# Designing a minibinder for a bacterial response regulatory domain

The target is a bacterial response regulatory domain-containing protein.

Target sequence: MNHKESAMAEASDFLVLVVDDEDDIRAYLSAALEDAGFKVAAARNGREALEAVKRARPHFISLDLVMPGGSGIGFLHELRRNKEWSSIPVMVVTGHAQDDLGRADLSKALEGSLLLGPQTYLEKPVTPASYVAAVCHALKIEPPVPAPGNESDLRSEAAQLLRDVPKEKLAAVLALLKDR

Starting binder: SDLSFDEMIIELIRFAREFLQKYPDKNLQLYLVFWMIDGDLDVEVIFPDAEKYPEIDKEFKKAFEEILRELKERLQ

The two are predicted to dock like this:
């Protein structure tokens, strides 16, 4: 009757449009989504994004709002005015100002979103896995199980997990590590 | 009215950023997903670390729902 695997949508069923004016960021996000199995279209600005939507309606849009000339806001406005496109989910990432690749003064950058040049503020996901998980969550599909990363990634994950371990369990973890 | 829509988006992003600044040592991130249904803005918040910090997730979502409601009343 209802097969979890057959009844559930997979990443390959979905087209995600990545809109970002910075080549490296756009490639980074596109690769993360492609690695997860999504179909990906990309655009450098709001005009290209609108053309991409016209060619093939995406199921999800990852948007950098702080692009030169305010084109991200303008694009969002055009989507809102079109009944067929206004229901497409648009994701904007916001993070801790001092610890991400974006700018520390988000409100100043957004107030100047119509300005050209380096004043634009970029929001960037912390990891490809968290970005993919967010897209999957929004589309109501299960994210892929990530492969173990390199040693540096594993050490970072272990450090993060250890910070959150209750004191009672921490002793057991230390015993395990000591029992090499 | 476009400025009102833009201002609402800016205010939601500002609110999320200011909230995260309360926890500077946790490297938290929020993803805001926007879409429109019949001219009405809908917003979903995704907190990647919700399982790790359930109390922060609960605190944020409660506060975010309140500000979203207030801003929607001004949008019309």
């Amino acid at each position: 009757m209802n097969h979890k695997e057959s009844a559930m949508a997979e990443a390959s069923d979905f087209l995600v449009l990545v809109v970002d004016d910075e080549d490296d960021i756009r490639a980074y996000l596109s690769a993360a989504l492609e690695d997860a199995g999504f179909k990906v279209a990309a655009a450098r600005n709001g005009r290209e994004a609108l053309e991409a939507v016209k060619r093939a309606r995406p199921h999800f849009i990852s948007l950098d709002l702080v692009m030169p000339g305010g084109s991200g806001i303008g694009f969002l406005h055009e989507l809102r005015r079109n009944k067929e496109w206004s229901s497409i989910p648009v994701m904007v990432v916001t993070g801790h100002a001092q610890d991400d690749l974006g700018r520390a003064d988000l409100s100043k950058a957004l107030e100047g979103s119509l300005l050209l040049g380096p004043q634009t503020y970029l929001e960037k996901p912390v990891t490809p896995a968290s970005y993919v998980a967010a897209v999957c969550h929004a589309l109501k599909i299960e994210p892929p199980v990530p492969a173990p990363g390199n040693e540096s990634d594993l050490r970072s994950e272990a450090a993060q997990l250890l910070r959150d371990v209750p004191k009672e369990k921490l002793a057991a973890v230390l015993a395990l590590l000591k029992d090499r | 009215s476009d400025l009102s829509f833009d201002e609402m988006i800016i205010e939601l992003i500002r609110f999320a950023r200011e909230f995260l600044q309360k926890y500077p040592d946790k490297n938290l991130q929020l993803y805001l997903v926007f879409w429109m249904i019949d001219g009405d803005l809908d917003v979903e918040v995704i907190f990647p670390d919700a399982e790790k910090y359930p109390e922060i997730d609960k605190e944020f979502k409660k506060a975010f729902e309140e500000i979203l409601r207030e801003l929607k009343e001004r949008l019309q």

Every structure here is computed, and every statement about binding is a prediction drawn from a modeled interface, not a measurement.

## The first helix

The first design, I9T, is predicted to bind much more tightly than the starting binder. I9, in the binder's first helix, rests against target L76. Threonine keeps that contact and adds a hydrogen bond to target R80. Nearby, the binder's F5 backbone also bonds to R80 and its D6 engages target H77, while its L20 loses touch with target G95. A small side chain with both a methyl and a hydroxyl seems well suited to this partly polar spot. I9T joins the baseline, the best design so far, on which each new design is built.

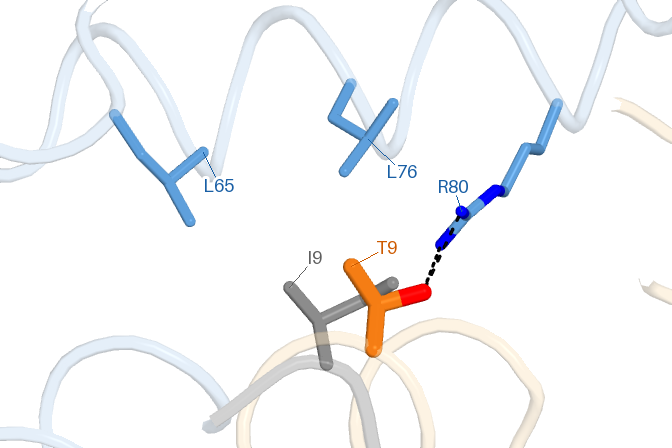
I9T beside target L65, L76 and R80, with the old side chain in gray, the new one in orange and target residues in blue. In every panel, a dashed line is a polar contact in that particular model; the text goes by what most predictions agree on, which may be fewer bonds.

With E18R, predicted binding is essentially unchanged. Neither residue at this helix position makes steady contact with the target, which probably explains why reversing the charge matters so little. Binder L20 regains target G95, but the baseline stays put.

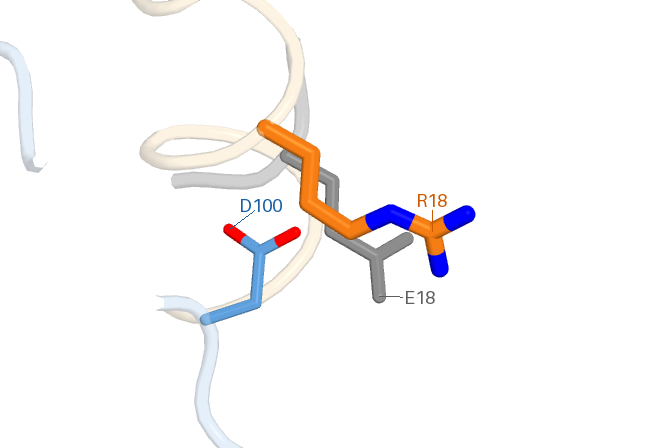
E18R, shown with target D100.

## The pairing strand

R14D + Y31I + F34R is predicted to bind far more weakly. In the baseline, R14 has no lasting target contact, but the other two residues belong to the binder's first strand, which pairs with a target strand. Y31 lies against target M91, V93, Y131 and A134, and F34 shares a backbone hydrogen bond with target V90. The variant has no reliable modeled placement. Losing two aromatic rings is a plausible cause, though the substitutions cannot be judged separately.

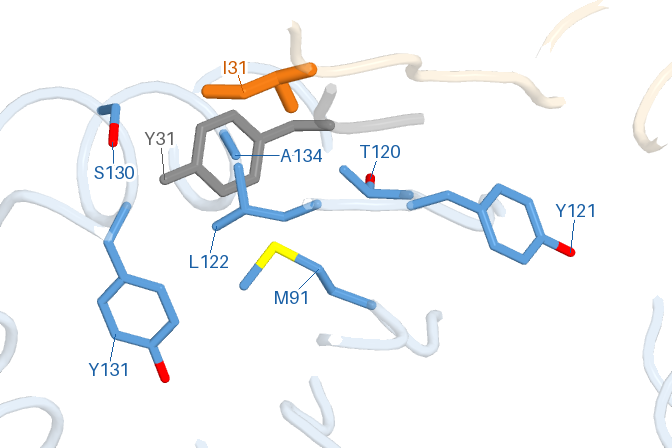
Y31I among target M91, Y131, A134 and their neighbors.

L32Q alone also yields a design predicted to bind much more weakly. Binder L32 pairs with target V92 through the backbone, a bond glutamine could make in principle, yet the model no longer settles on a bound arrangement. The side chain may need to be largely hydrophobic to support the binder's fold or the paired strands.

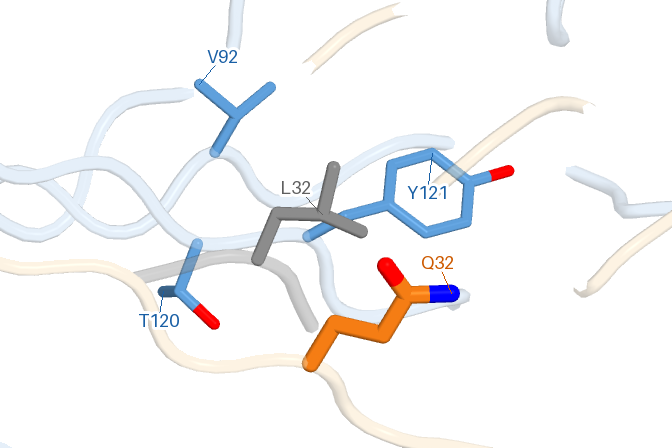
L32Q with target V92, T120 and Y121.

## The rim of the interface

The R17D design is predicted to bind more tightly. R17, on the first helix, lies against target T94 and D99, whereas aspartate only grazes target T94 and G95. No new contact explains the gain, though a shorter side chain may be easier to accommodate here. R17D is carried forward.

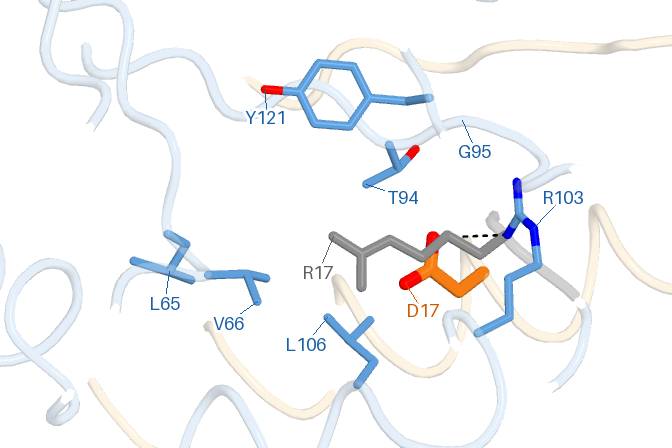
R17D near target T94, G95, R103 and L106.

L41E, in the binder's second strand, is predicted to bind more weakly. Leucine only brushes target R80, while glutamate forms a salt bridge with it. Binder T9 and F34 also pick up packing on target L76 and V92. These additions do not account for the loss, but the ion pair may fail to repay the cost of pulling a charge out of water. L41 stays.

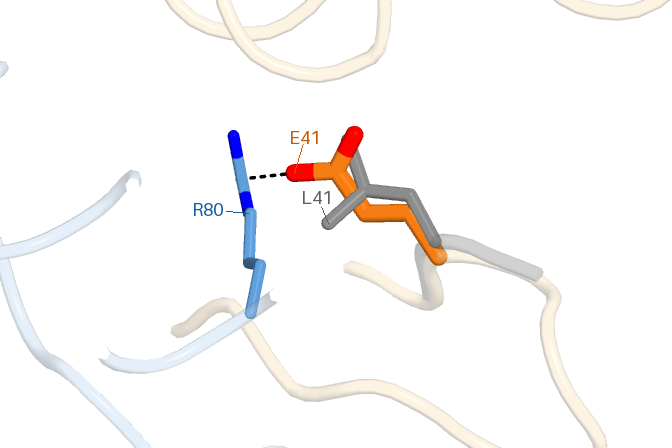
L41E next to target R80.

For D17N + Q21K + L30V, the prediction hardly moves. Asparagine skims target T94 and G95 as aspartate does, position 21 remains out of contact, and V30 keeps the backbone pairing of L30 with target T94. Elsewhere, binder I13 and F34 gain contacts and I10 loses one. The result hints that position 17 need not be negative, although offsetting effects are possible. None of the three is kept.

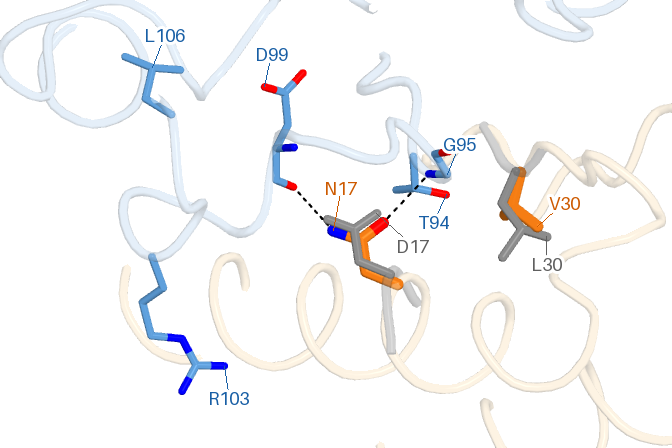
D17N and L30V with target T94, G95, D99, R103 and L106.

## Around target V93 and T94

Q21R + Y31F + L32W is predicted to bind more tightly. Position 21 still has no steady partner. F31 gives up tyrosine's hydrogen bond to target S130, but keeps the packing on M91, V93, Y131 and A134 and extends it to V126 and S130. W32 preserves the backbone pairing with target V92, and both packs against and hydrogen-bonds to target T94. Binder I13 and A16 also settle onto T94, and P48 onto S130.

Phenylalanine seems a good match for this mostly nonpolar patch, and tryptophan offers hydrophobic bulk along with a hydrogen bond donor. No single substitution can claim the gain, and all three enter the baseline.

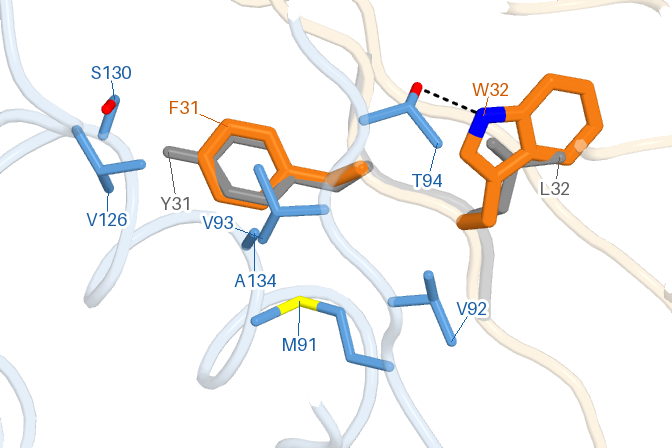
Y31F and L32W against target M91 through T94, V126, S130 and A134.

I10V + E18R + N27G leaves predicted binding about level. Valine meets target I73 just as isoleucine does, and position 18 again touches nothing consistently. Glycine removes a binder loop contact with target K124, and binder F5 stops packing on target R80. These contacts appear dispensable, but the baseline is unchanged.

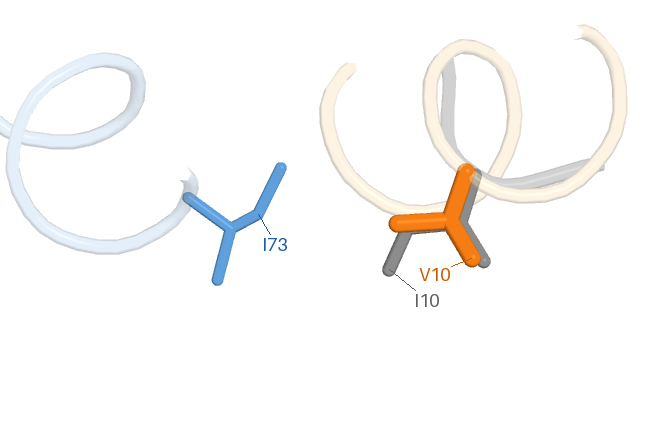
I10V beside target I73.

Q29L + F31Q + V33A is predicted to bind far more weakly. All three sit on the same face of the pairing strand. Q29 touches target V126, F31 covers the patch around target V93, and V33 meets target P89, M91 and A138. The variant cannot be placed with confidence. A polar residue at 31 and a smaller one at 33 would plausibly strip away much of the hydrophobic packing.

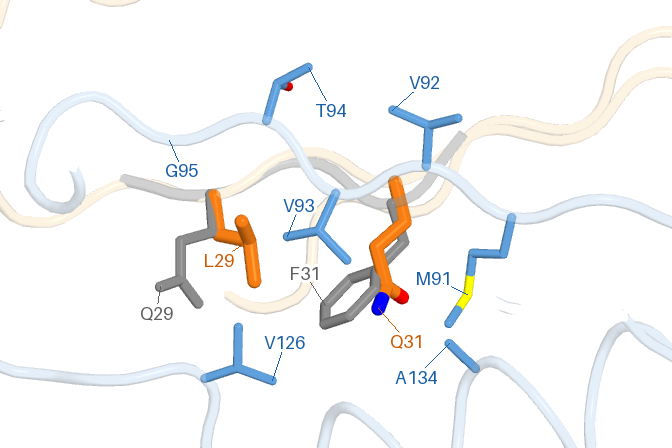
F31Q and Q29L laid onto the baseline's pose, near target M91 through G95, V126 and A134.

Much weaker binding is also predicted for L30Q + F31L + D49W. Binder L30 normally pairs with target T94, while D49 sits in a loop with no regular target partner. With no dependable model of this complex, the cause is uncertain. Leucine may cover less of the target than the F31 ring does, or glutamine at 30 may unsettle the strand.

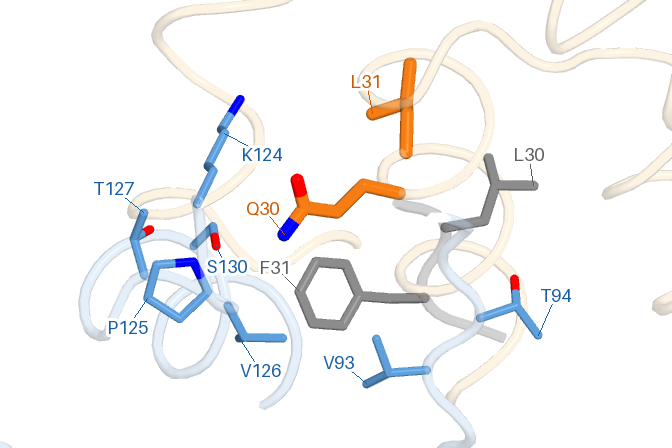
F31L and L30Q overlaid on the baseline's pose, with target V93, T94, V126 and S130.

The I13L + L20A + F31K design is likewise predicted to bind far more weakly. It alters the helix residues that meet target V92 and T94 (I13) and G95 (L20), and puts a charge where F31 meets nonpolar surface. No convincing bound structure emerges. Every design lacking an aromatic ring at 31 fares badly, though each carries other substitutions too.

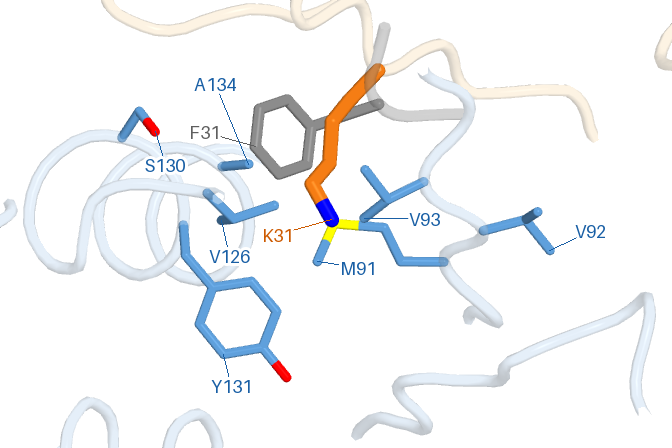
F31K placed in the baseline's pose, among target M91, V93, V126, Y131 and A134.

A16S makes no appreciable difference to predicted binding. Serine keeps this helix position against target T94 and adds a hydrogen bond to it. Meanwhile, binder W32 loses its bond and packing with T94, and F5 its packing on target R80. One interaction seems to replace another, and A16 remains.

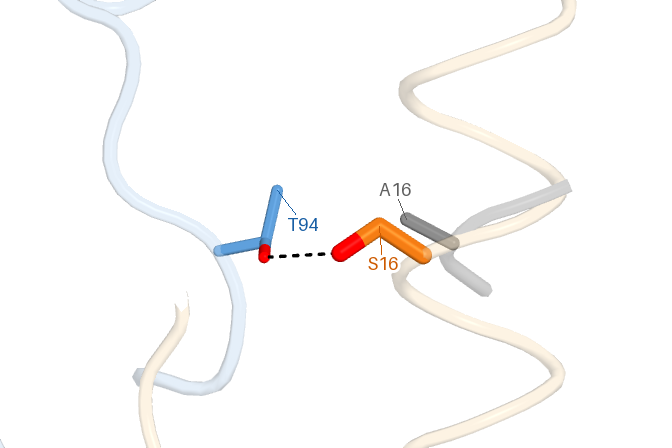
A16S next to target T94.

## Where helix and strand meet the target

I13V + Q29V + V33L is predicted to bind much more weakly. In the baseline, these positions touch target V92 and T94, target V126, and the target's P89, M91 and A138, respectively. The variant's position on the target is unresolved. All the new residues are hydrophobic, so shape may be the problem, perhaps with leucine crowding the space valine fills at 33.

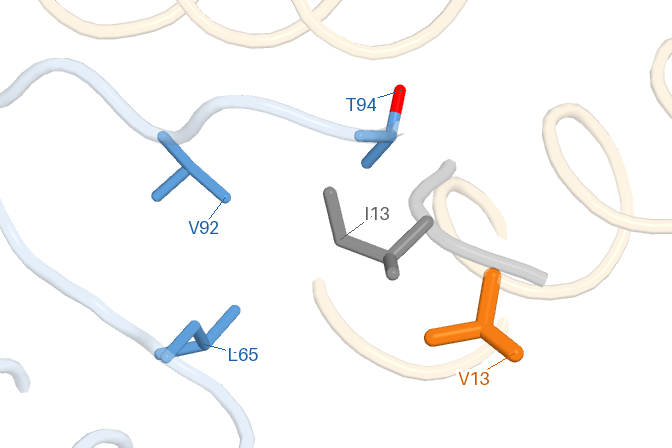
I13V set into the baseline's pose, with target L65, V92 and T94.

On its own, Q29R is predicted to bind far more weakly. Arginine still touches target V126 from the start of the pairing strand, but binder D6 loses target I73 and P48 loses target S130. Those losses hardly explain so large a drop. A positive charge may be unwelcome beside this nonpolar target loop segment.

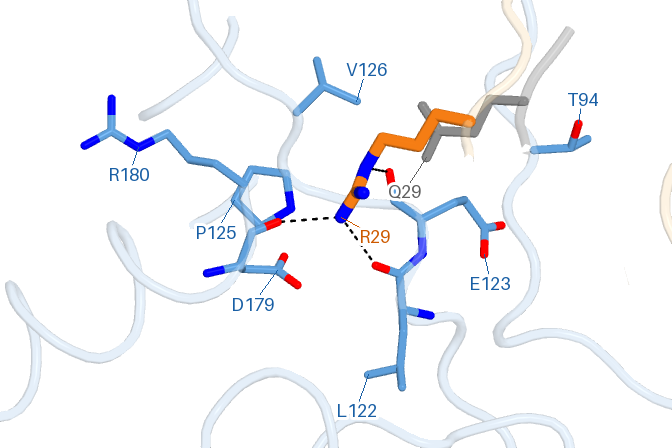
Q29R with target T94, E123, P125, V126 and nearby residues.

I13V by itself is predicted to bind more weakly. The shorter side chain keeps target T94 but trades V92 for L65 and L110, so isoleucine's extra carbon may be needed to reach the target strand. The drop is smaller than for I13V + Q29V + V33L, suggesting that one or both strand substitutions add to that loss. The baseline keeps Q29 and I13.

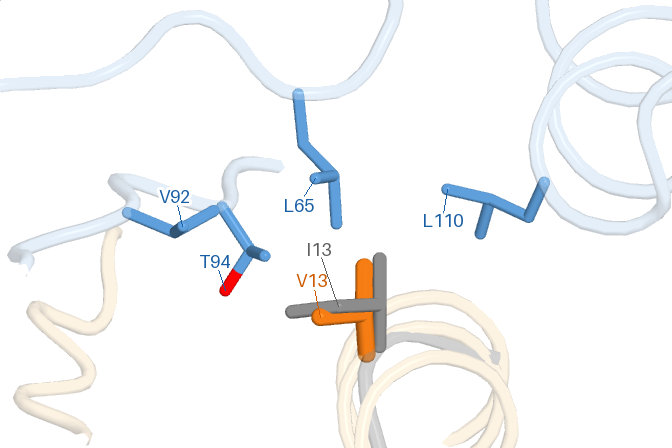
I13V with target L65, V92, T94 and L110, the old binder laid onto the new pose.

T9E gives a design predicted to bind much more weakly. Glutamate replaces threonine's hydrogen bond to target R80 with a salt bridge, and packs on target L76 and R80. However, binder F5 loses its backbone bond and packing with R80, and D6 shifts from target I73 to L76. A new bond from the binder's F34 backbone to R80 apparently does not compensate. The longer, charged side chain may draw R80 out of a better arrangement, so T9 stays.

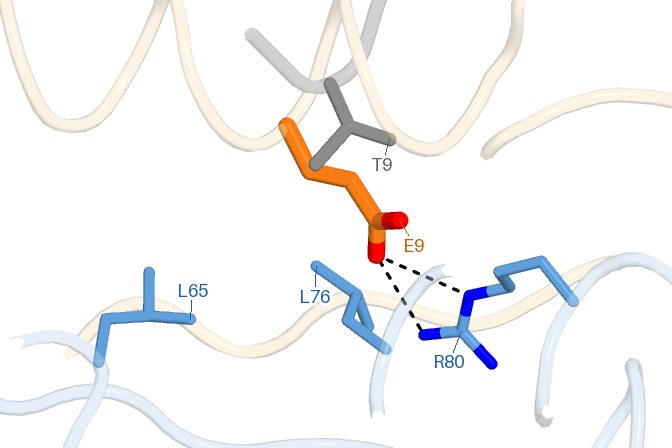
T9E with target L65, L76 and R80.

Q29W is predicted to bind about as tightly as the baseline. Where glutamine touches only target V126, tryptophan also spreads across V93, T94, G95 and P125, and binder L28 gains a backbone bond with target H96. The contacts do not reveal why this brings no benefit, but they suggest that size alone is not arginine's problem here. Q29W is not kept.

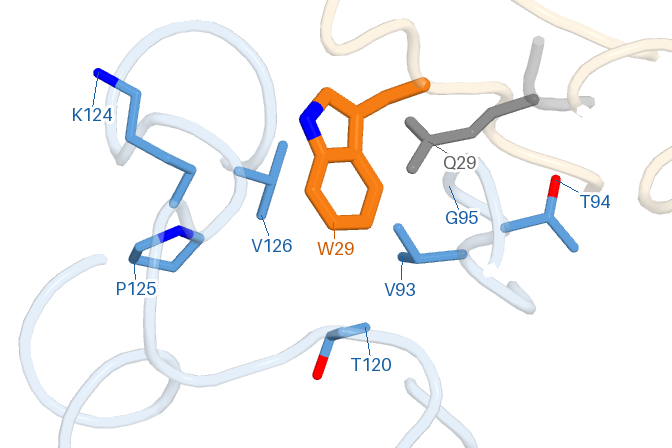
Q29W against target V93, T94, G95, P125 and V126.

## What the target wants

The best design overall is I9T + R17D + Q21R + Y31F + L32W. It has a confidently modeled interface and is predicted to bind much more tightly than the starting binder.

Final binder: SDLSFDEMTIELIRFADEFLRKYPDKNLQLFWVFWMIDGDLDVEVIFPDAEKYPEIDKEFKKAFEEILRELKERLQ

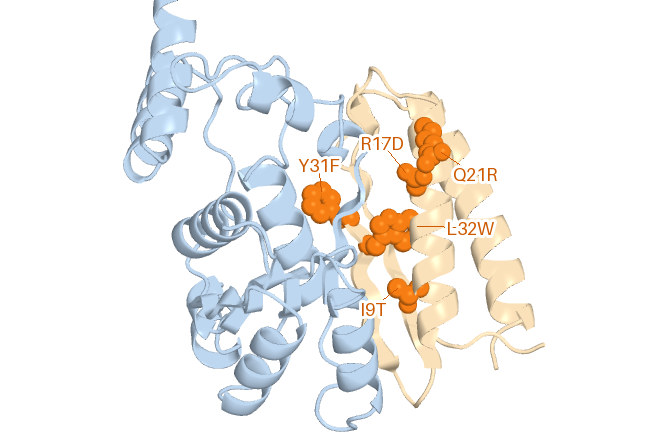
The final complex, with the target in pale blue, the binder in pale orange and the side chains that differ from the start as orange spheres.

The predictions favor a binder strand that pairs through L30, W32 and F34 with target T94, V92 and V90. Along it, they favor an aromatic ring at 31 for the patch around target M91, V93 and A134, and a large, mostly hydrophobic residue at 32. Valine at 33 is worth preserving, although it is only ever changed alongside other positions.

On the binder's helix, they favor a small, neutral hydrogen-bonding threonine at 9 for target R80, isoleucine at 13 for target V92 and T94, and a short polar residue at 17. Positions 18 and 21 make no steady contact and appear tolerant.

The substitutions to avoid are glutamine at 32, arginine at 29, valine at 13, and glutamate at 9 or 41. Both glutamates form a salt bridge with target R80 yet are predicted to bind more weakly, so the models favor keeping the existing hydrogen bonds and packing around that arginine over giving it another charged partner.